Minibinder design against a Cuscuta epithymum Bet v I/Major latex protein domain-containing protein

Target sequence: MGVSAYTDVAKSPIAAHRLFQAFYVDSHNLFPKVLPQVFSKIDLIPGQGGAPTIKLIQYRDGDQVKCMKNEITELDANKLVCKNRIVEGNMIGDEIETICYDVKFEANSGGGCTCTTKIEYHTKGDFVINEEEMKKAEEKSKGIFEAVQAYLTAHPDLYA

Starting binder: MSREEEDDMLQRLNKRIIKAIEKFGVKNEEELEKLVKEELKDVEGVTENEFRFLSAVLKVYLLF

Predicted structure:
Amino acid sequence: MGVSAYTDVAKSPIAAHRLFQAFYVDSHNLFPKVLPQVFSKIDLIPGQGGAPTIKLIQYRDGDQVKCMKNEITELDANKLVCKNRIVEGNMIGDEIETICYDVKFEANSGGGCTCTTKIEYHTKGDFVINEEEMKKAEEKSKGIFEAVQAYLTAHPDLYA
Amino acid sequence: MSREEEDDMLQRLNKRIIKAIEKFGVKNEEELEKLVKEELKDVEGVTENEFRFLSAVLKVYLLF
């Protein structure tokens, strides 16, 4: 069993609370609206959100639609912190047990925010994460961030 | 235009452009931007921010 840990830092001109709402509070409504050809459906169990909550995410993978389960284990809209993990589907299987995310948004003094994401791949046996698959996952995450950021820029009243 | 009406318009444009991507192919980001501009050239009321949003969404579509 092993843990590979990584940190991603992203900056945005969008206010921290707006991004936090978009990504971690309202994403089950927002993502199918903003990216309907990528995310066809996101359901909450239980359906009210918060923590603990499981997001059932239906997403496009080439010509197929696949499903994954993302469990939210901590959600604090005052501290702008979310802890969540992928527990089923996506990369989860015989080699990867779970992928854990520890996310924090911090407002920048001049405006906008900084989002810091700590990522842990929890692996089974002596499996080593494929760097190419990690780069693909990073590109997808960056693309989603940019699309949501562009949407919020175009709609300044949303989550204001 | 209301946000719901704008969202409906943007979704219809998104679907139209995806069909064009599937029909003609797109190899890179430059070709995607050219295709988006061509598909939107006769569409009134698309702001620069909305163009950037559509482009960003379609880039994500290509990644998945």
């Amino acid at each position: 069993m092993g843990v590979s840990a990584y940190t991603d830092v992203a900056k945005s001109p969008i206010a921290a609370h707006r991004l936090f709402q978009a990504f971690y509070v309202d994403s089950h409504n927002l993502f199918p609206k903003v990216l309907p050809q990528v995310f066809s459906k996101i359901d909450l169990i239980p359906g009210q959100g918060g923590a603990p909550t499981i997001k059932l995410i239906q997403y496009r993978d080439g010509d197929q639609v696949k499903c994954m389960k993302n469990e939210i284990t901590e959600l604090d809209a005052n501290k702008l912190v979310c802890k969540n993990r992928i527990v089923e589907g996506n990369m989860i299987g015989d080699e990867i047990e779970t992928i854990c995310y520890d996310v924090k948004f911090e407002a920048n003094s001049g405006g906008g925010c900084t989002c810091t994401t700590k990522i842990e791949y929890h692996t089974k046996g002596d499996f080593v994460i494929n760097e190419e698959e990690m780069k693909k996952a990073e590109e997808k995450s960056k693309g989603i961030f940019e699309a949501v950021q562009a949407y919020l820029t175009a709609h300044p009243d949303l989550y204001a | 235009m209301s946000r719901e009406e704008e969202d409906d318009m943007l979704q219809r444009l998104n679907k139209r452009i995806i069909k064009a991507i599937e029909k003609f192919g797109v190899k890179n980001e430059e070709e995607l931007e050219k295709l988006v501009k061509e598909e939107l050239k006769d569409v009134e009321g698309v702001t620069e921010n909305e163009f950037r949003f559509l482009s960003a969404v379609l880039k994500v579509y290509l990644l998945f």

All structures here were modeled, and the effects on binding are estimates that have not been tested by experiment.

Mutant 1. F53M+F64E changed two binder aromatics: Phe53 in helix 3, which lay against target Val34, Ala150 and Tyr151, and the terminal Phe64, which packed among target Val38, Tyr59, Lys140 and Ile144 and made a backbone hydrogen bond with target Gly62. The pair was predicted to reduce affinity. Met53 kept a similar footing, but Glu64 only grazed target Lys136, and binder Tyr61 lost its hydrogen bonds to target Arg60. A carboxylate probably suited this largely nonpolar site poorly.

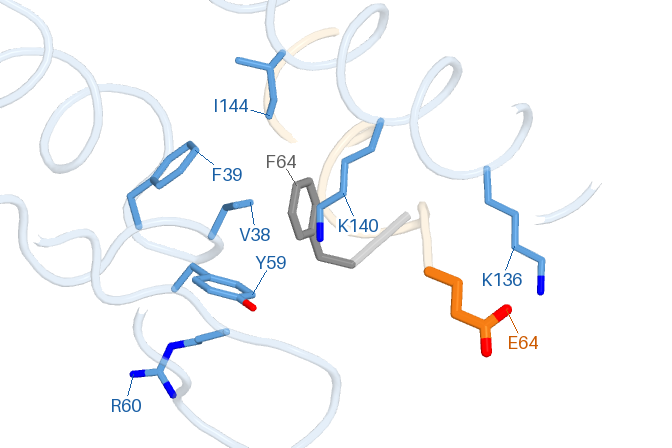
F64E near target Val38, Tyr59, Lys136 and Ile144, with the old side chain in gray, the new one in orange and target residues in blue. The close-ups each come from a single predicted structure, whose polar contacts are dashed; some don't hold up in repeat predictions, and the text doesn't count them.

Mutant 2. N49V+F53D replaced binder Asn49, which rested on target Ala154, and Phe53 one turn along the helix. It came out behind the parent in the prediction. Val49 still met Ala154, whereas Asp53 hardly reached target Ala150 and Tyr151. A short, charged side chain likely covered that hydrophobic surface badly.

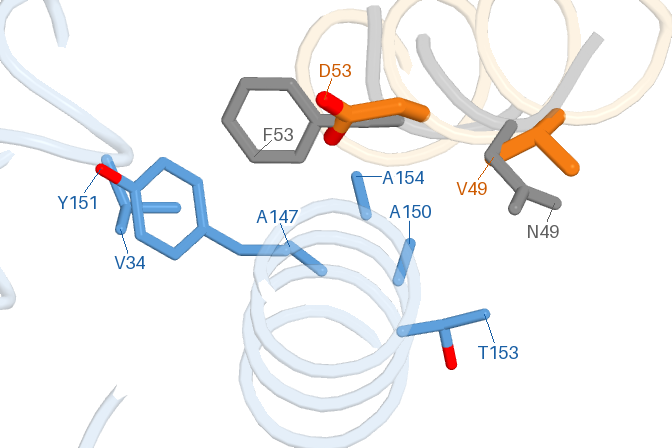
N49V+F53D beside target Val34, Ala150, Tyr151 and Ala154.

Mutant 3. E6D+F53W shortened binder Glu6 in helix 1, a hydrogen-bond partner of target His155, and enlarged Phe53 over target Val34, Ala150 and Tyr151. The changes were predicted to destabilize the complex. Asp6 made no lasting contact, although binder Asp7 took up a bond to His155. Trp53 touched the same residues as phenylalanine, so its extra bulk seemed to add little.

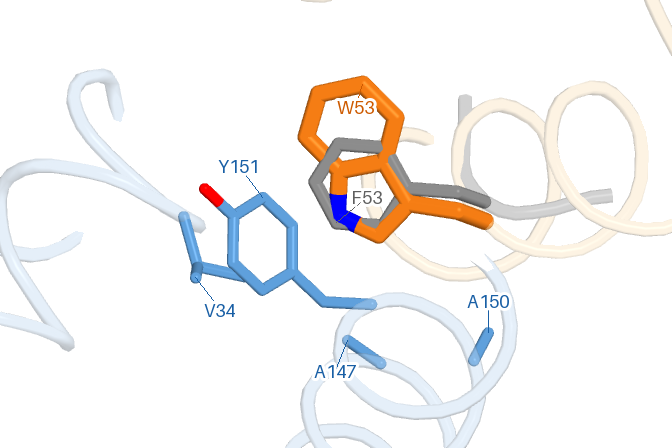
F53W with target Val34, Ala147, Ala150 and Tyr151.

Mutant 4. Q11E+L63F altered binder Gln11, which leaned on target Pro36, and Leu63, which lay along target Glu139 and Lys140. A large reduction in affinity was expected. Glu11 left the interface and Phe63 only brushed Lys140. Binder Val60 and Phe64 also lost target Ile144 and Tyr59, respectively, suggesting that the end of helix 3 sat less snugly.

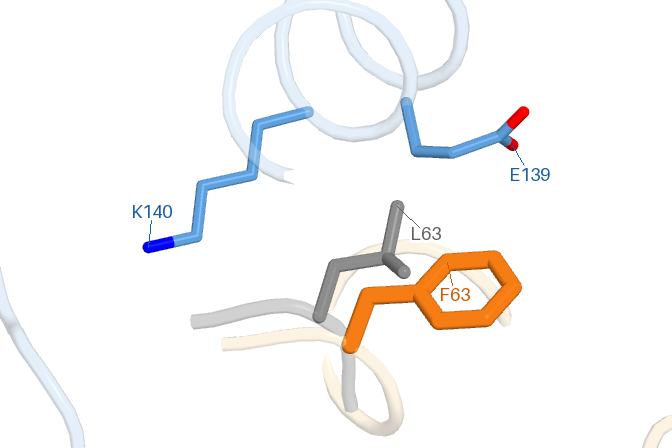
L63F next to target Glu139 and Lys140.

Mutant 5. In I18K+N49F, the binder residues replaced were Ile18, against target Gln37, and Asn49, against target Ala154. The combination was predicted to be very damaging. Lys18 still touched Gln37 and Phe49 added target Thr153, while binder Tyr61 lost a hydrogen bond to target Arg60. These modest shifts did not explain so large a drop.

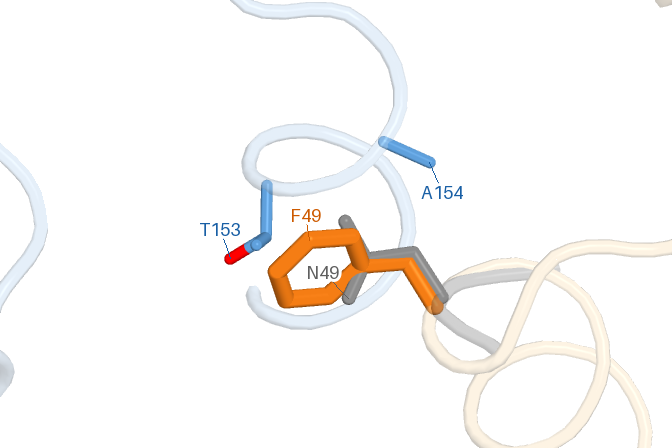
N49F alongside target Thr153 and Ala154.

Mutant 6. D7Y+Y61V removed binder Asp7, hydrogen-bonded to target Tyr151, and Tyr61, which packed against target Gln37 and Arg60 and hydrogen-bonded to the latter. This mutant fell far behind in the prediction. Tyr7 bonded to the backbone of target Lys33 instead, and Val61 kept only Gln37. Valine was probably too short to reach Arg60, though losing the Tyr151 bond may also have mattered.

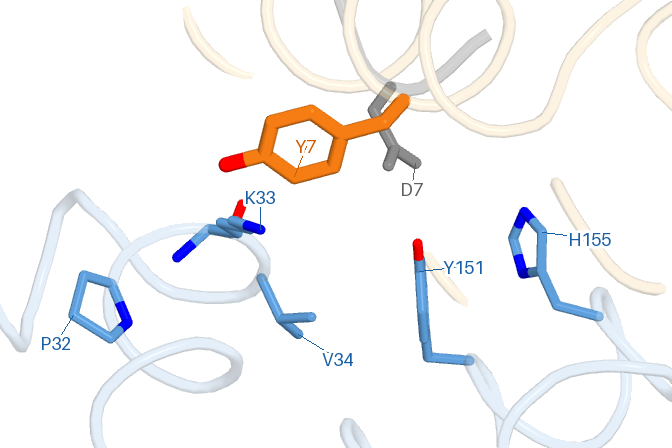
D7Y among target Lys33, Val34, Tyr151 and His155.

Mutant 7. E6I+L13E exchanged binder Glu6, the partner of target His155, and Leu13, which had no steady target contact. It was expected to enhance affinity and became the parent. Neither new residue engaged the target. Binder Asp7 bonded to His155, and Arg3 traded its salt bridge with target Asp157 for a hydrogen bond to the backbone of target Ala154. The benefit may have been indirect, and the Glu6 bond appeared dispensable.

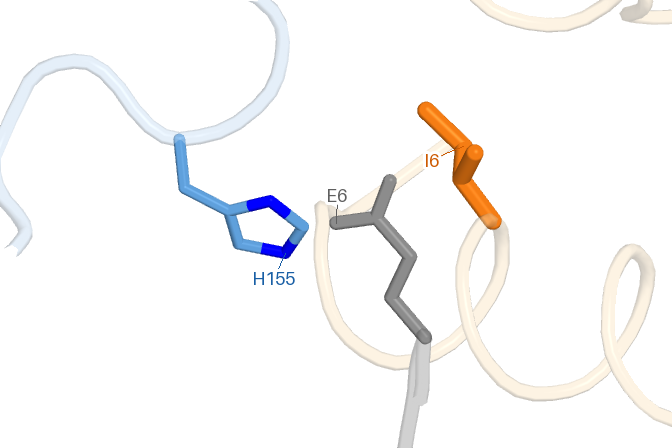
E6I near target His155.

Mutant 8. Y61L+L63V put smaller side chains in place of binder Tyr61, on target Gln37 and Arg60, and Leu63, on target Glu139 and Lys140. Strong destabilization of the complex was predicted. Leu61 retained only Gln37 and Val63 only Lys140, while binder Val60 and Phe64 lost packing too. As with valine at position 61, the Arg60 contact vanished, suggesting that the long aromatic side chain helped seat this end of the binder.

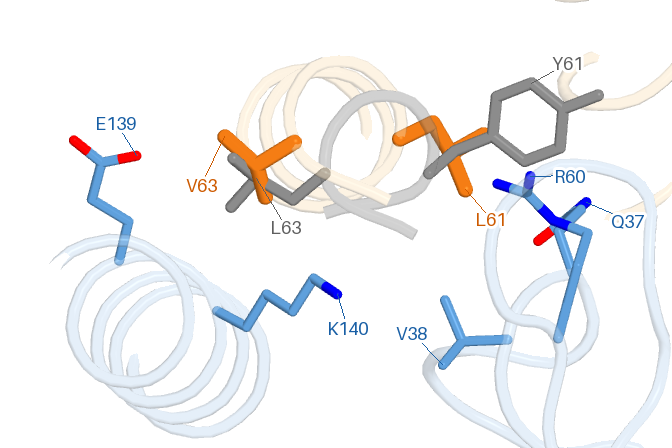
Y61L+L63V with target Gln37, Arg60, Glu139 and Lys140.

Mutant 9. Y61T+F64N substituted small polar residues for binder Tyr61 and Phe64, which together covered target Gln37, Val38, Tyr59, Arg60, Lys140 and Ile144. The mutant was predicted to be severely damaging. No reliable bound arrangement emerged, so new contacts could not be assigned. Removing both rings presumably stripped away too much buried surface.

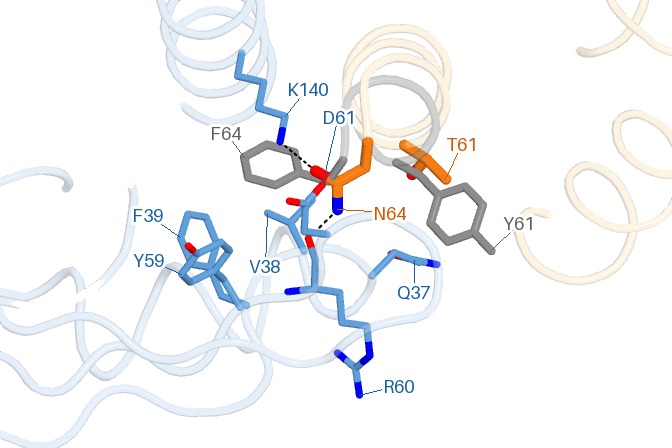
Y61T+F64N in the region of target Gln37, Val38, Tyr59 and Arg60.

Mutant 10. I18V+R52N trimmed binder Ile18, which touched target Gln37, and replaced Arg52 in helix 3, which had no regular target partner. The prediction put it ahead, and both changes were carried forward. Val18 kept the Gln37 contact and Asn52 stayed off the target. A small branched side chain apparently sufficed at position 18, but the contacts offered no reason for the gain.

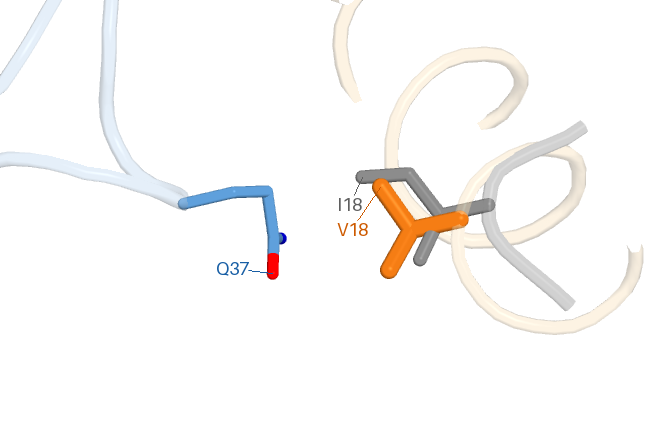
I18V against target Gln37.

Mutant 11. N14R+N49D introduced charges at binder Asn14, which skimmed target Pro36 and Gln37, and Asn49, which had no steady contact in this parent. Affinity was expected to be reduced. Arg14 packed against both Pro36 and Gln37, and Asp49 faintly touched target Thr153 and Ala154. Neither charge found a salt bridge, so the added contact may not have repaid the cost of displacing water.

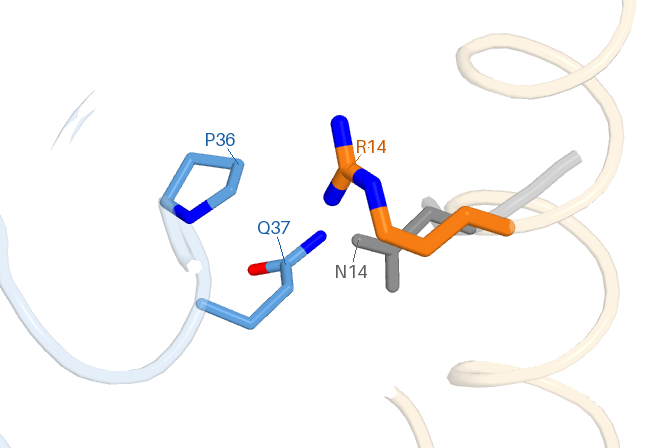
N14R beside target Pro36 and Gln37.

Mutant 12. N14Q+F53V lengthened binder Asn14, at the edge of target Pro36 and Gln37, and shrank Phe53, on target Val34, Ala150 and Tyr151. Predicted to stabilize the complex, it became the new parent. Gln14 hydrogen-bonded to the Val34 backbone and packed on Pro36, while Val53 kept Ala150 and Tyr151. Binder Arg3 and Asp7 gained hydrogen bonds to target His155 and Tyr151, respectively. Glutamine's longer reach and valine's compact shape may together have let helix 1 settle closer, but their contributions could not be separated.

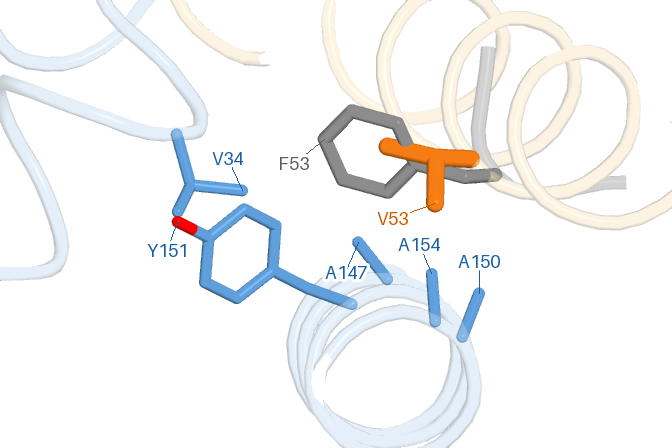
F53V with target Val34, Ala150 and Tyr151.

Mutant 13. V18F+F64L changed binder Val18, next to target Gln37, and Phe64, now nestled among target Val38, Tyr59, Arg60, Lys140 and Ile144. It came out far behind in the prediction. Phe18 extended to Arg60, but Leu64 kept only that residue and lost the backbone bond with target Gly62. Hydrophobicity alone seemed insufficient at position 64, although crowding by Phe18 could have contributed.

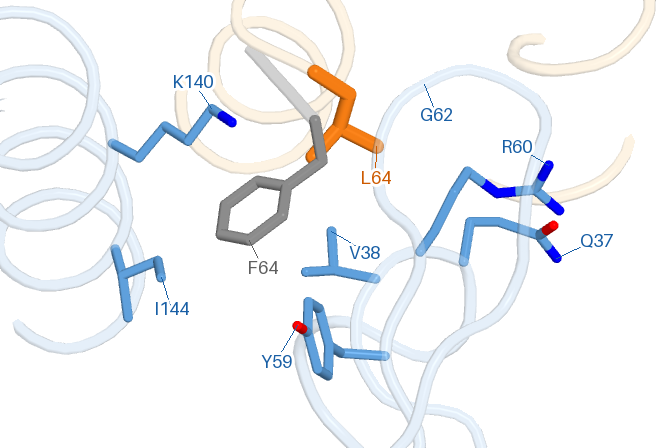
F64L among target Val38, Tyr59, Arg60, Gly62 and Ile144.

Mutant 14. K15H+L63N replaced binder Lys15, which scarcely met target Gln37, and Leu63, along target Glu139 and Lys140. The pair was predicted to be tolerated, with about the same affinity, and the parent was retained. His15 remained marginal and Asn63 just grazed Lys140. The leucine's packing thus seemed to matter little, hinting that the partner changes weighed heavily in mutants 4 and 8.

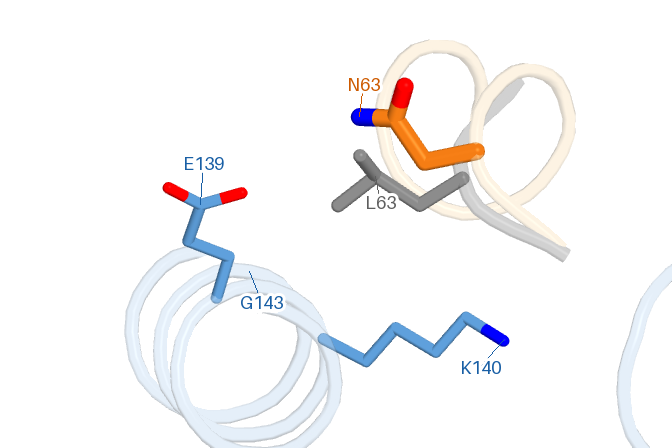
L63N near target Glu139, Lys140 and Gly143.

Mutant 15. Q14N+V60Y reverted binder Gln14, bonded to the target Val34 backbone, and enlarged Val60, which sat among target Leu35, Val38, Gly143 and Ile144. The changes were expected to reduce affinity sharply. The model gave no trustworthy placement of the binder. Since earlier parents had docked with Asn14, the likelier cause was a tyrosine too large for the space over Gly143.

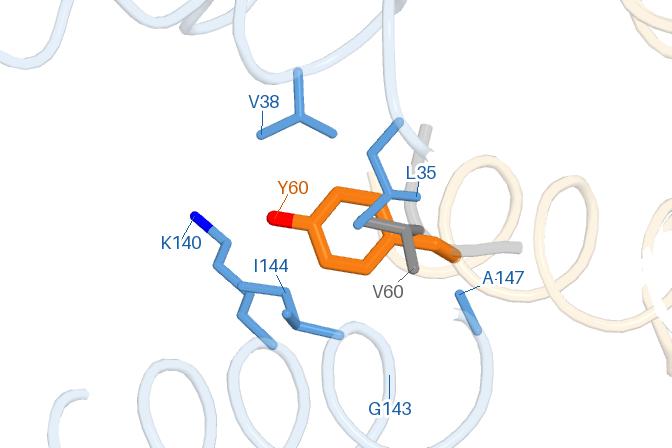
V60Y at the site lined by target Leu35, Val38, Gly143 and Ile144.

Mutant 16. V60H+L63Q placed polar residues at binder Val60, in that same nonpolar hollow, and Leu63, beside target Glu139 and Lys140. This was predicted to destabilize the complex greatly, and again no dependable binding mode was found. Given that position 63 had accepted asparagine, histidine's bulk and polarity at position 60 were the more plausible cause.

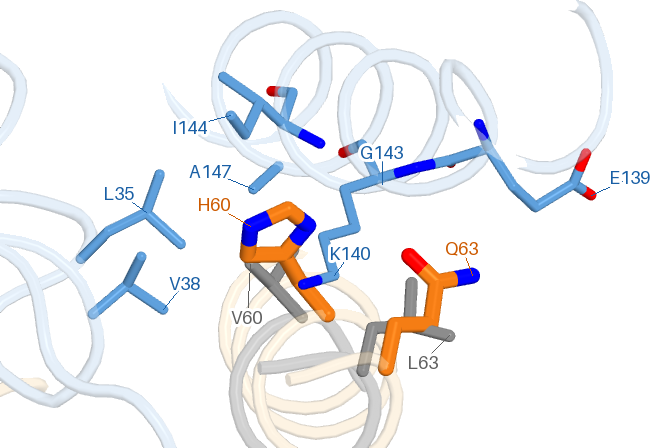
V60H+L63Q with target Leu35, Val38, Lys140, Gly143 and Ile144.

The best design was mutant 12, carrying E6I+L13E+N14Q+I18V+R52N+F53V. It came out far ahead of the starting binder in the prediction, with a confidently modeled interface.

Final binder: MSREEIDDMLQREQKRIVKAIEKFGVKNEEELEKLVKEELKDVEGVTENEFNVLSAVLKVYLLF

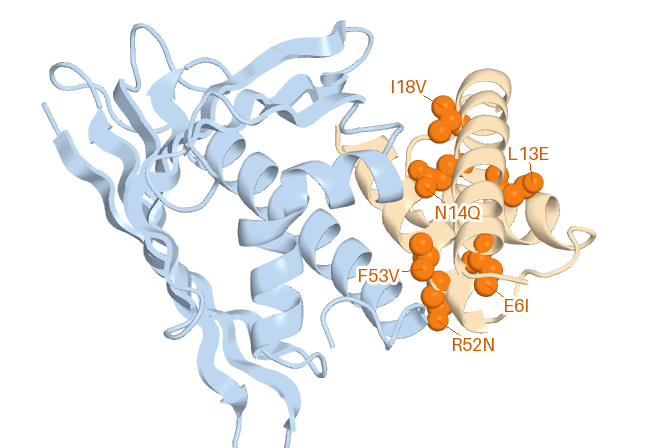
The final complex, with the target in pale blue, the binder in pale orange and side chains that differ from the start as orange spheres.

The predictions favored a binder whose helix 3 laid compact nonpolar side chains on the target: Val53 on Ala150 and Tyr151, Ala56 on Ala147, Val57 on Leu35, and Val60 over Gly143 and Ile144. They also favored two aromatics at the binder's end, Tyr61 across target Gln37 and Arg60, and Phe64 among target Val38, Tyr59 and Ile144. Helix 1 did best supplying hydrogen bonds, from Arg3 to target Ala154 and His155, from Asp7 to target Tyr151, and from Gln11 and Gln14 to the target backbone at Lys33 and Val34, with a small Val18 against target Gln37.

Because changes came in pairs, single-position preferences remained inferences. The predictions argued most strongly against rings at binder position 60 and against losing the aromatic at 61 or 64, and less clearly against charge at 14 or 53, or large side chains at 18 or 49. Binder positions 6, 15 and 63 appeared to allow some variation.